This is a study in binder chemistry. The target is the transcription elongation factor GreA from Chloroflexota, a protein that helps stalled RNA polymerase resume its work; the sequence used may be one domain of it. The binder is a 75-residue minibinder made of helices. Every structure and every binding effect described here is a computer prediction; none has been measured in a laboratory.

Target sequence: MDKKVWMTPEGYQKLQAQLEELCTVKRPAVLQNLQEVSGSADWRENSQLIHVQDELALIDAEIRRLQELLAQSEVVEPQTSNIVVDIGETVVLQTDGEIETYTIVSPAESDPDAGRISYESPVGHTLLKHKVGDEVEVKVPAGLLHYRIVAVR

Starting binder sequence: MSAVERRNRADIRLALRVFGGEPETLAEFREFAIEMARRISRRYVHYLDNPEGLERLFEVYKAVLREVREERRRQ

Co-folded model of the target and the binder:
């Protein structure tokens, strides 16, 4: 059973723009690079070819992820909404360089490969009880992280 | 191979090109992962909070390092 994604208007617009960039700029550039690298006589053993193929796979996976996320989205106004981050929910976070998606779980269920973060972790703990549209700062060993909560599912 | 493993491998290759170090132990690798979180993707902070996750990432790192070293030997 699919859950509805509650998303800010700005989050929706940002994700649409990111999807468009992937489809119209990044994917075509990688396809051009793949065509150029595939012309080499030794391309099968060329680490550049392997890297370009992996890059294309990553782009296609991200396109699919964004399409599904947007298709499941319901846009809500943060100022009139009481939608908050709680345990068991999946949150979409925006930084300057990335959109990140995490599910908040117990420490025993934590799995960074699957995007499951503990409510006891610095990021997970800070996100609890914040509303869609909030901005948060989290101190971690890597420095200070700044996130905007653009969607909750 | 999962999409996240593909991404982790690509990020490790980038880190090996730009960071200037090749950690050999899990403890050294933890510092490398901190730099990945700072310079490549913030999502690596979540490996720092999960010992099993960091160990799995280190195994991926070692596999990628072997590939990169082999490629450099051939160049």
């Amino acid at each position: 059973m699919d859950k509805k994604v509650w998303m800010t208007p700005e989050g929706y617009q940002k994700l649409q723009a990111q999807l468009e960039e992937l489809c119209t700029v990044k994917r075509p550039a990688v396809l051009q690079n793949l065509q150029e690298v595939s012309g080499s006589a030794d391309w099968r053993e060329n680490s550049q070819l392997i890297h370009v193929q992996d890059e294309l796979a990553l782009i296609d996976a991200e396109i699919r992820r964004l399409q599904e996320l947007l298709a499941q989205s319901e846009v809500v106004e943060p100022q009139t909404s009481n939608i908050v981050v709680d345990i068991g929910e999946t949150v979409v976070l925006q930084t300057d360089g990335e959109i990140e998606t995490y599910t908040i779980v117990s420490p025993a269920e934590s799995d960074p490969d699957a995007g499951r973060i503990s409510y006891e972790s610095p990021v997970g703990h800070t996100l609890l009880k914040h509303k869609v549209g909030d901005e948060v700062e989290v101190k971690v060993p890597a420095g200070l992280l700044h996130y905007r909560i653009v969607a909750v599912r | 191979m999962s999409a996240v493993e593909r991404r982790n491998r690509a990020d490790i290759r980038l880190a090996l090109r730009v960071f200037g170090g090749e950690p050999e132990t899990l403890a050294e690798f933890r510092e490398f992962a901190i730099e990945m979180a700072r310079r490549i993707s913030r999502r690596y902070v979540h490996y720092l909070d999960n010992p099993e996750g960091l160990e799995r990432l280190f195994e991926v790192y070692k596999a990628v390092l072997r590939e990169v070293r082999e490629e450099r030997r051939r160049q």

The site poses a mixed problem. The target offers acidic residues (D54, D96, E98, E100, D111, D113) interspersed with nonpolar or weakly polar ones (A57, L58, P112, P122, V140, A142, L145). A binder has to answer the negative charges and also cover the greasy patches between them, often with neighbouring side chains on one helix.

Each mutant below is compared with the parent, meaning the best design so far. A mutant becomes the new parent only if it is predicted to bind better. Try to answer each problem before reading its solution.

Mutant 1: positions 37 and 38

Problem: If A37→L/R38→K were adopted, both on helix 2 of the binder, would it be worth keeping for binding purposes?

Solution: No, binding is predicted to decline with it, and the parent stays as it is. In the parent, the binder's A37 only grazes the target's A142, while R38 lies against that same residue. L37 now covers V140 and A142, and K38 still covers A142. Elsewhere, though, the binder's R6 loses its salt bridge with the target's D54, and I34 comes away from A142. Perhaps the bulkier L37 adds local contact at the expense of the wider fit.

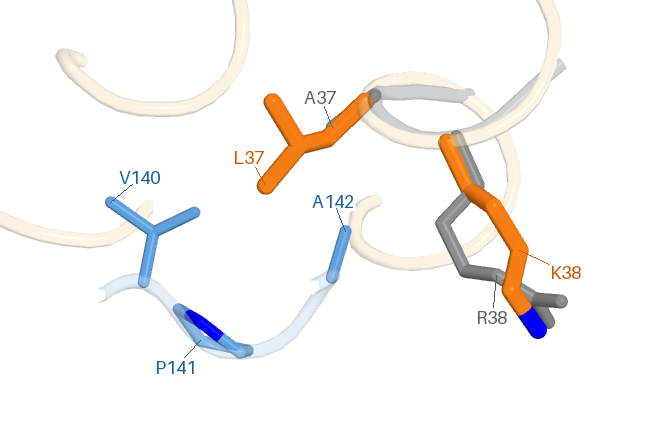
A37→L and R38→K near the target's V140, P141 and A142, with the old side chains in gray, the new ones in orange and the target's residues in blue; the old binder is laid onto the new pose. These views use one predicted model apiece and draw its polar contacts as dashes; some don't hold up in repeat predictions, and the text doesn't count them.

Mutant 2: positions 37 and 42

Problem: Is binding gained or reduced with A37→V/R42→K, one edit on helix 2 and one on helix 3?

Solution: Gained, according to the prediction, and this mutant becomes the new parent. V37 now rests against the target's A142. R42 lies against the target's T95 and L145; K42 keeps L145, gives up T95 and forms a salt bridge with D96. The binder's R7 also gains a salt bridge with E100, and R43 settles against E100. Better pairing of positive side chains with target acids plausibly helps, but the two edits come together, so neither can claim the gain.

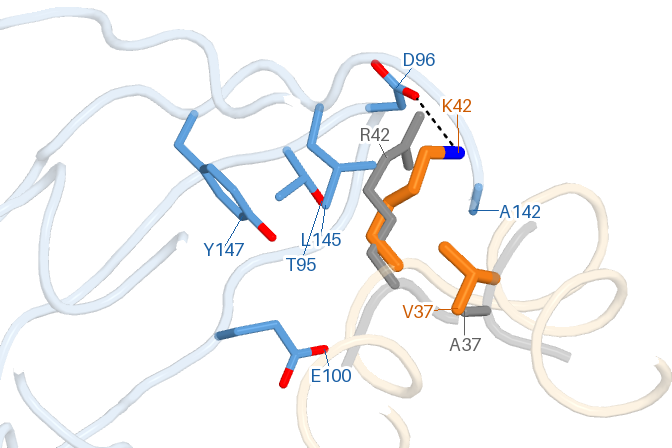
R42→K and A37→V, with the target's T95, D96, E100, A142, L145 and Y147.

Mutant 3: positions 49 and 53

Problem: Can I order D49→V/G53→A, at helix 3 and the start of helix 4, without worrying about losing binding?

Solution: Yes, binding is expected to hold steady, but a tie does not replace the parent. D49 touches the target's S121 and P122; V49 keeps only P122. A53 packs against P112, which G53 merely brushes. K42 regains T95 and H46 reaches P112, while the binder's N50 loses an H-bond to the backbone of S110 and its contact with P112. Nonpolar gains and polar losses may roughly cancel.

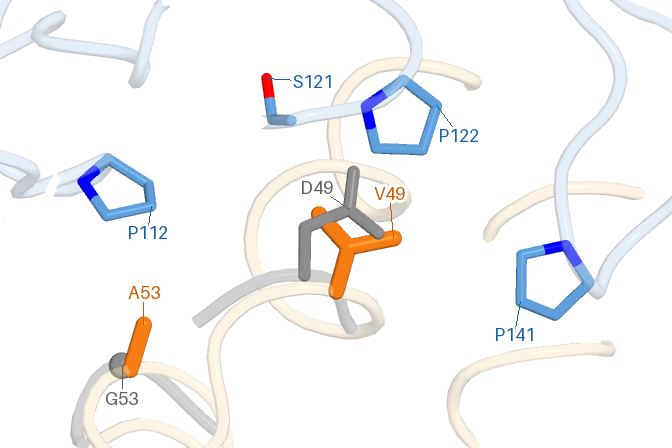
D49→V and G53→A, with the target's P112, S121, P122 and P141.

Mutant 4: positions 4 and 54

Problem: I'm worried V4→A/L54→F, on helices 1 and 4, might wreck binding. Should I be?

Solution: No, it is predicted to enhance binding, and it becomes the new parent. The contacts say little about why. A4 still lies against the target's D113, as V4 does, and neither L54 nor F54 has a steady contact with the target. The one listed gain is K42 packing against T95. The benefit may come from within the binder, but the contacts cannot show that, or say which edit matters.

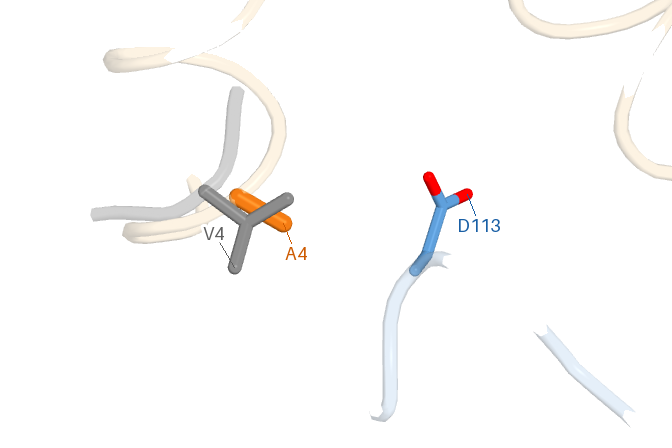
V4→A beside the target's D113.

Mutant 5: positions 7 and 10

Problem: What verdict would you give R7→E/A10→G, both on helix 1, for binding the target?

Solution: Unfavourable; binding is predicted to go down by a large margin, so the parent stays. R7 holds a salt bridge with the target's E100, and E7 has no steady contact. A10 only skims L58, and G10 loses even that. R6 also lets go of D54 and L58, and R13 loses its H-bond to H51. An acid facing an acid should repel, which fits the loss at position 7, though A10→G may contribute.

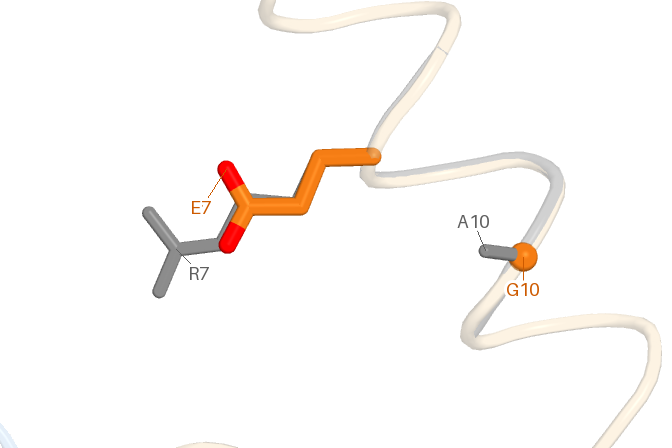
R7→E and A10→G, with the old binder laid onto the new pose; no target residue is close enough to be drawn.

Mutant 6: positions 13 and 49

Problem: If R13→V/D49→I were adopted, on helices 1 and 3, would it be worth keeping for binding purposes?

Solution: No, binding is predicted to decline with it, and the parent is kept. R13 packs against the target's H51 and H-bonds to it; V13 does neither. I49 keeps P122 and adds P141, and K42 gains a backbone H-bond to E98, but R38 no longer packs against A142. The nonpolar V side chain cannot replace R13's H-bond, a likely part of the cost.

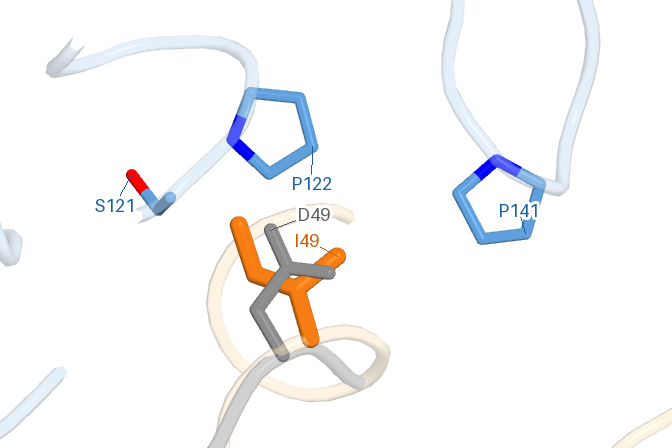
D49→I, with the target's S121, P122 and P141.

Mutant 7: positions 42 and 49

Problem: Is binding gained or reduced with K42→N/D49→K, both on helix 3?

Solution: Reduced, and by a large predicted margin; the parent stays. In the parent, K42 packs against the target's T95 and L145 and forms a salt bridge with D96, while D49 touches P122. The mutant's pose is too uncertain for its new contacts to be read. One plausible factor is that N42 is neutral and cannot pair with D96 as a charge, but D49→K is not separated from it.

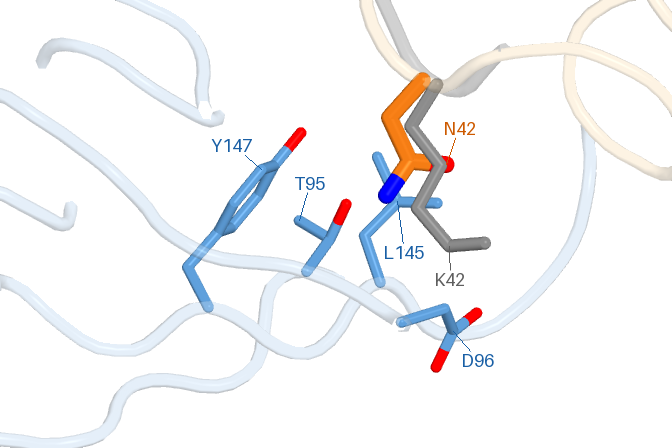
K42→N, with the target's T95, D96, L145 and Y147; the mutant is laid onto the earlier design's pose.

Mutant 8: positions 43 and 71

Problem: Can I order R43→F/E71→S, on helices 3 and 4, without worrying about losing binding?

Solution: No, binding likely drops, by prediction, and the parent is unchanged. F43 still lies against the target's E100 and adds Y102, so contact there actually grows. E71, however, packs against S47 and H-bonds to H51, and the shorter S71 reaches neither. F43 also gives up a positive charge beside the acidic E100. Either change could account for the drop.

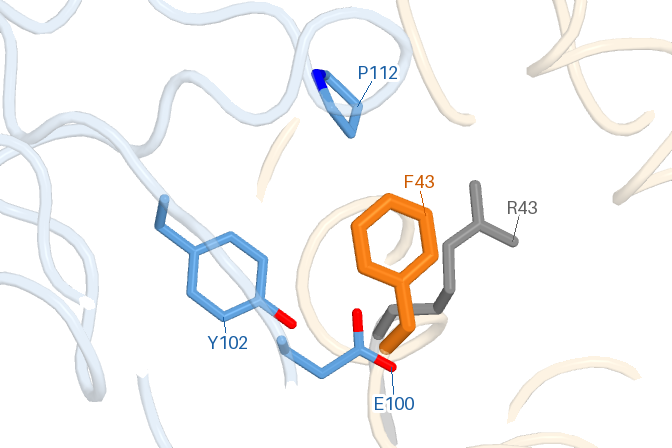
R43→F, with the target's E100, Y102 and P112.

Mutant 9: positions 56 and 75

Problem: I'm worried R56→F/Q75→I, on helix 4 and at the binder's C-terminal end, might wreck binding. Should I be?

Solution: Yes, binding is predicted to worsen greatly, and the parent stays. R56 makes salt bridges with the target's D111 and D113; F56 only grazes D113. Position 75 has no steady contact before or after. R6 loses D54 and L58, and R13 loses its H-bond to H51, while L14, V18 and D49 pick up contacts with L58, D54 and S121. An uncharged F cannot pair with two acids, which fits the result.

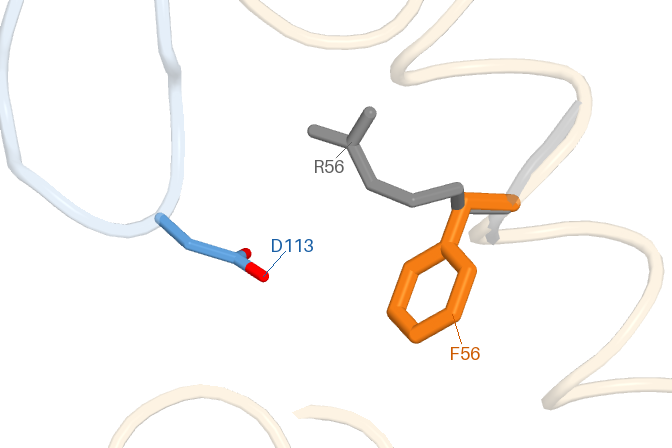
R56→F beside the target's D113, with the old binder laid onto the new pose.

Mutant 10: positions 38 and 41

Problem: What verdict would you give R38→F/S41→V, on helix 2 and the loop after it, for binding the target?

Solution: Unfavourable; binding is predicted to go down sharply, and the parent holds. F38 covers more of the target's nonpolar surface, touching A142, G143 and L145, but loses R38's H-bond to the backbone of A142. V41 loses S41's H-bond to E98, and V37 comes away from A142. Extra greasy contact apparently does not repay two lost polar ones.

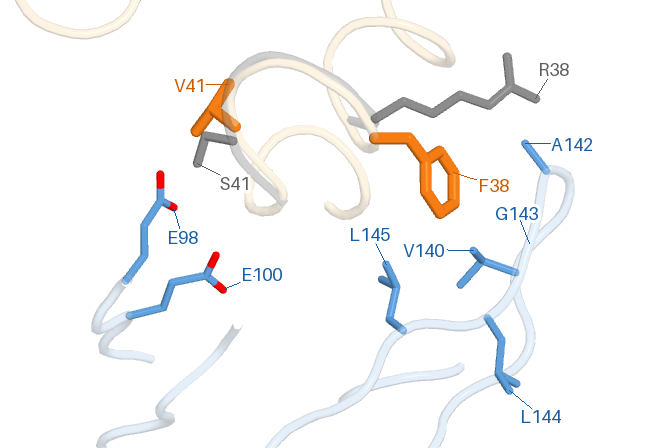
R38→F and S41→V, with the target's E98, E100, V140, A142, G143, L144 and L145.

Mutant 11: positions 4 and 36

Problem: If A4→L/M36→L were adopted, on helices 1 and 2, would it be worth keeping for binding purposes?

Solution: No, binding is predicted to decline steeply with it, and the parent remains. L4 still packs against the target's D113, and position 36 has no steady contact either way. The visible losses lie elsewhere: R6 gives up D54 and L58, and R13 gives up its H-bond to H51. The larger L4 may disturb how helix 1 sits, but M36→L could be responsible instead.

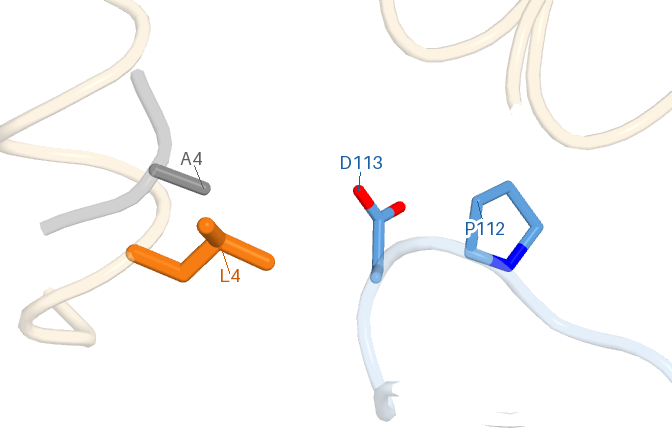
A4→L, with the target's P112 and D113.

Mutant 12: positions 41 and 47

Problem: Is binding gained or reduced with S41→R/Y47→W, in the loop and on helix 3?

Solution: Reduced, the prediction says, so the parent is kept. On paper the contacts look sound. R41 trades S41's H-bond to the target's E98 for a salt bridge, and W47 keeps Y47's packing against P112 and D113 as well as the H-bond to D113. The only listed loss is E71's packing against S47. These contacts do not really explain the drop.

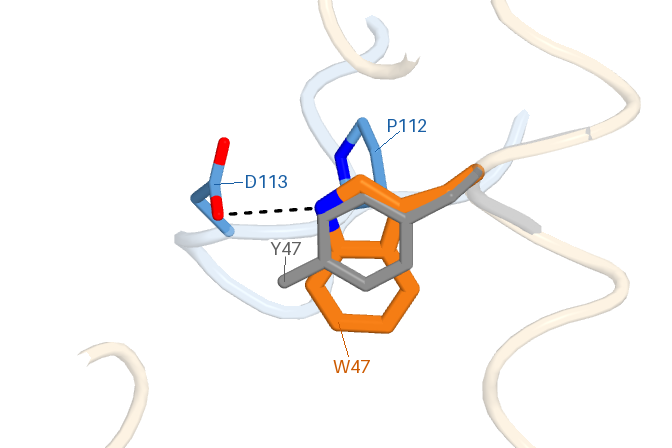
Y47→W, with the target's P112 and D113.

Mutant 13: positions 10 and 47

Problem: Can I order A10→V/Y47→V, on helices 1 and 3, without worrying about losing binding?

Solution: No, binding is expected to drop, and the parent stays. V10 gains contact with the target's H51, D54, E55 and L58. V47 keeps P112 but loses D113, including the H-bond, since V has no polar group to offer. R43 gains a salt bridge with D113 and K42 a backbone H-bond to E98, yet K42 loses its salt bridge with D96 and R13 its H-bond to H51. The lost polar pairings plausibly outweigh the added packing.

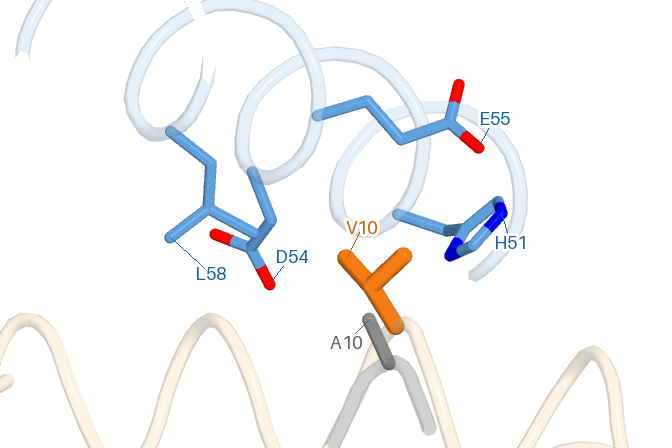
A10→V, with the target's H51, D54, E55 and L58.

Mutant 14: positions 11 and 42

Problem: I'm worried D11→E/K42→R, on helices 1 and 3, might wreck binding. Should I be?

Solution: Yes, binding is predicted to worsen by a wide margin, and the parent is unchanged. Yet R42 keeps everything K42 has: packing against the target's T95 and L145, and the salt bridge with D96. Position 11 has no steady contact before or after. The losses are R6's hold on D54 and L58 and R13's H-bond to H51, against one gain, I34 touching P141. Contacts at the edited positions do not explain the result.

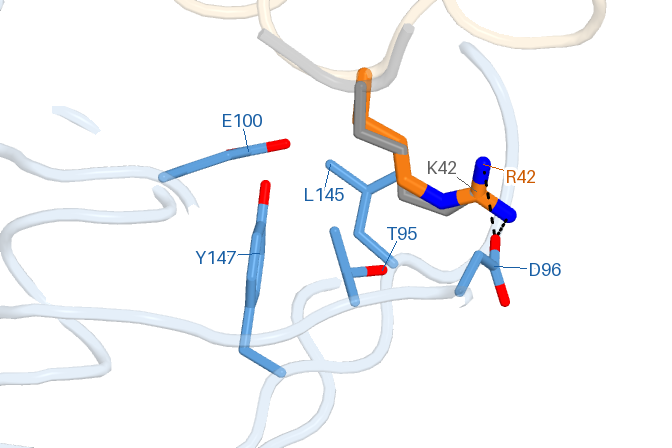
K42→R, with the target's T95, D96, E100, L145 and Y147.

Mutant 15: positions 38 and 56

Problem: What verdict would you give R38→H/R56→P, on helices 2 and 4, for binding the target?

Solution: Unfavourable; binding is predicted to go down a long way, and the parent stays. H38 keeps the H-bond to the backbone of the target's A142 but no longer packs against that residue. P56 loses both salt bridges, with D111 and D113. N8 gains an H-bond to D113, which seems a poor substitute for R56's charge.

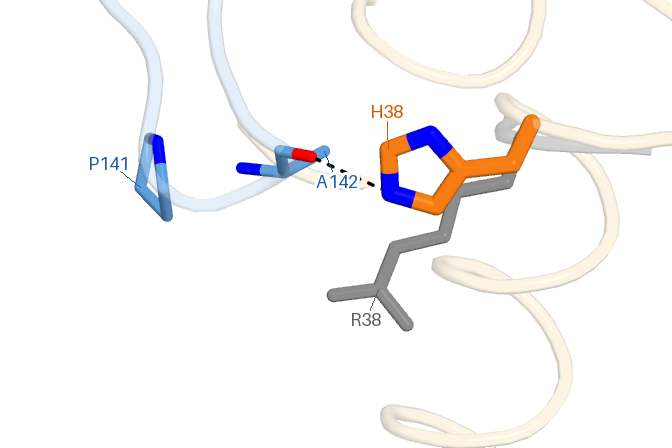
R38→H, with the target's P141 and A142.

Mutant 16: positions 6 and 37

Problem: If R6→F/V37→L were adopted, on helices 1 and 2, would it be worth keeping for binding purposes?

Solution: No, binding is predicted to decline heavily with it, so the parent stays. R6 forms a salt bridge with the target's D54 and packs against A57 and L58; F6 has no steady contact at all. L37 still covers A142, as V37 does. R13 loses H51, and R38 loses its H-bond to the backbone of A142. Removing the charge that answers D54 is a likely cause, though V37→L is not cleared.

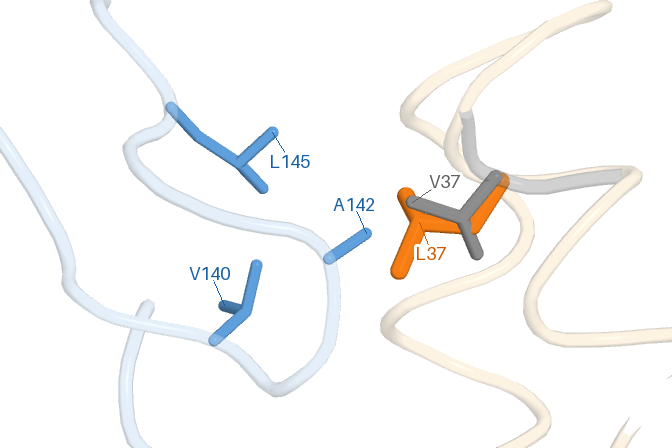
V37→L, with the target's V140, A142 and L145; the old binder is laid onto the new pose.

Mutant 17: positions 7 and 71

Problem: Is binding gained or reduced with R7→Q/E71→R, on helices 1 and 4?

Solution: Reduced, by prediction, and the parent is kept. Q7 loses the salt bridge that R7 makes with the target's E100, and R71 loses E71's packing against S47 and H-bond to H51. Q is polar but uncharged, so it cannot form a salt bridge with E100. Both positions go quiet together, and their shares cannot be split.

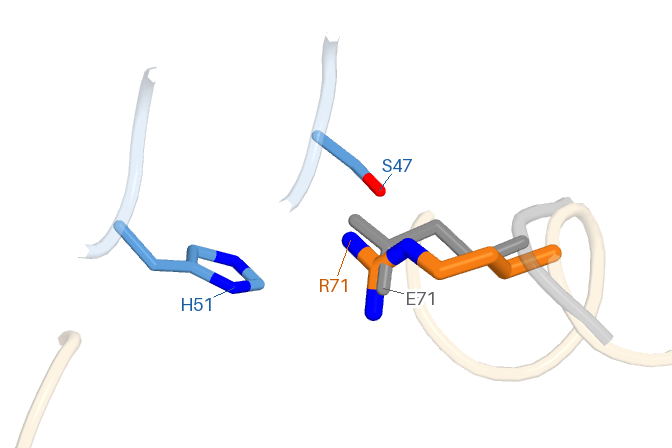
E71→R, with the target's S47 and H51.

Mutant 18: positions 37 and 56

Problem: Can I order V37→A/R56→K, on helices 2 and 4, without worrying about losing binding?

Solution: No, binding likely drops a great deal, the prediction says, and the parent holds. A37 shrinks back to grazing the target's A142. K56 keeps a positive charge but makes no steady contact, so the salt bridges with D111 and D113 vanish. R6 loses D54 and L58, and R13 its H-bond to H51, while I34 gains P141. Charge alone seems not to be enough at position 56.

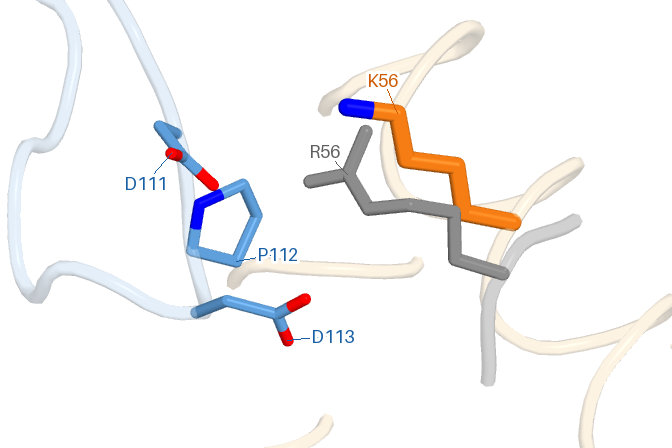
R56→K, with the target's D111, P112 and D113.

Mutant 19: positions 38 and 56

Problem: I'm worried R38→K/R56→H, on helices 2 and 4, might wreck binding. Should I be?

Solution: Yes, binding is predicted to worsen badly, and the parent stands. K38 still packs against the target's A142 but loses the H-bond to its backbone. H56 only grazes D113, and both salt bridges go. R6 and R13 lose their contacts with D54, L58 and H51, while N8 gains an H-bond to D113 and D49 touches S121. The lost pairing with two acids is a plausible main cost.

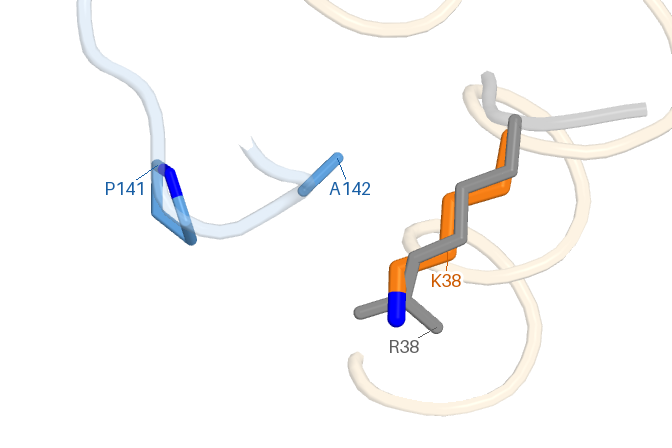
R38→K, with the target's P141 and A142.

The best design

The overall best is the parent left by mutant 4. It carries V4→A, A37→V, R42→K and L54→F, and is predicted to bind far better than the starting design.

Final binder sequence: MSAAERRNRADIRLALRVFGGEPETLAEFREFAIEMVRRISKRYVHYLDNPEGFERLFEVYKAVLREVREERRRQ

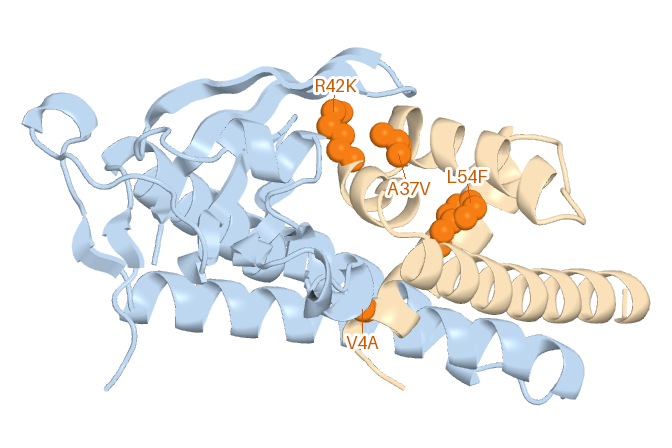
The whole final complex, with the target in pale blue, the binder in pale orange and the side chains that differ from the start as orange spheres.

What this target wants from a binder

The predictions favor positive side chains placed against the target's acids. R56, facing D111 and D113, is the clearest case: F, P, K and H all come with large predicted losses, although always beside a second edit. R6 facing D54 and R7 facing E100 follow the same logic, and neither F at 6 nor E or Q at 7 keeps the contact. At 42, K appears in the better design, while N and R both come with large losses; R keeps the same contacts, so that preference is unexplained.

Polar partners matter too. R13 and E71 both H-bond to H51, S41 to E98, and Y47 to D113; every mutant that changes one of them is predicted to bind worse, even when, as with W47 and R41, the local contacts survive. R38 both packs against A142 and H-bonds to its backbone, and K, H and F each lose part of that.

Nonpolar positions favor modest size. V suits 37 against A142 better than A or L seems to, and A at 4 fares better than V or L, again with companion edits in every case. Position 49 is more forgiving of V than of I or K, as far as paired edits can tell.

What to avoid, then, is trading a charged or H-bonding side chain for a greasy one merely to gain surface, placing an acid opposite the target's acids, or enlarging small side chains on helices 1 and 2. Watch R6 and R13 as well: their contacts vanish in many of the weakest predicted mutants, even when the edits lie elsewhere.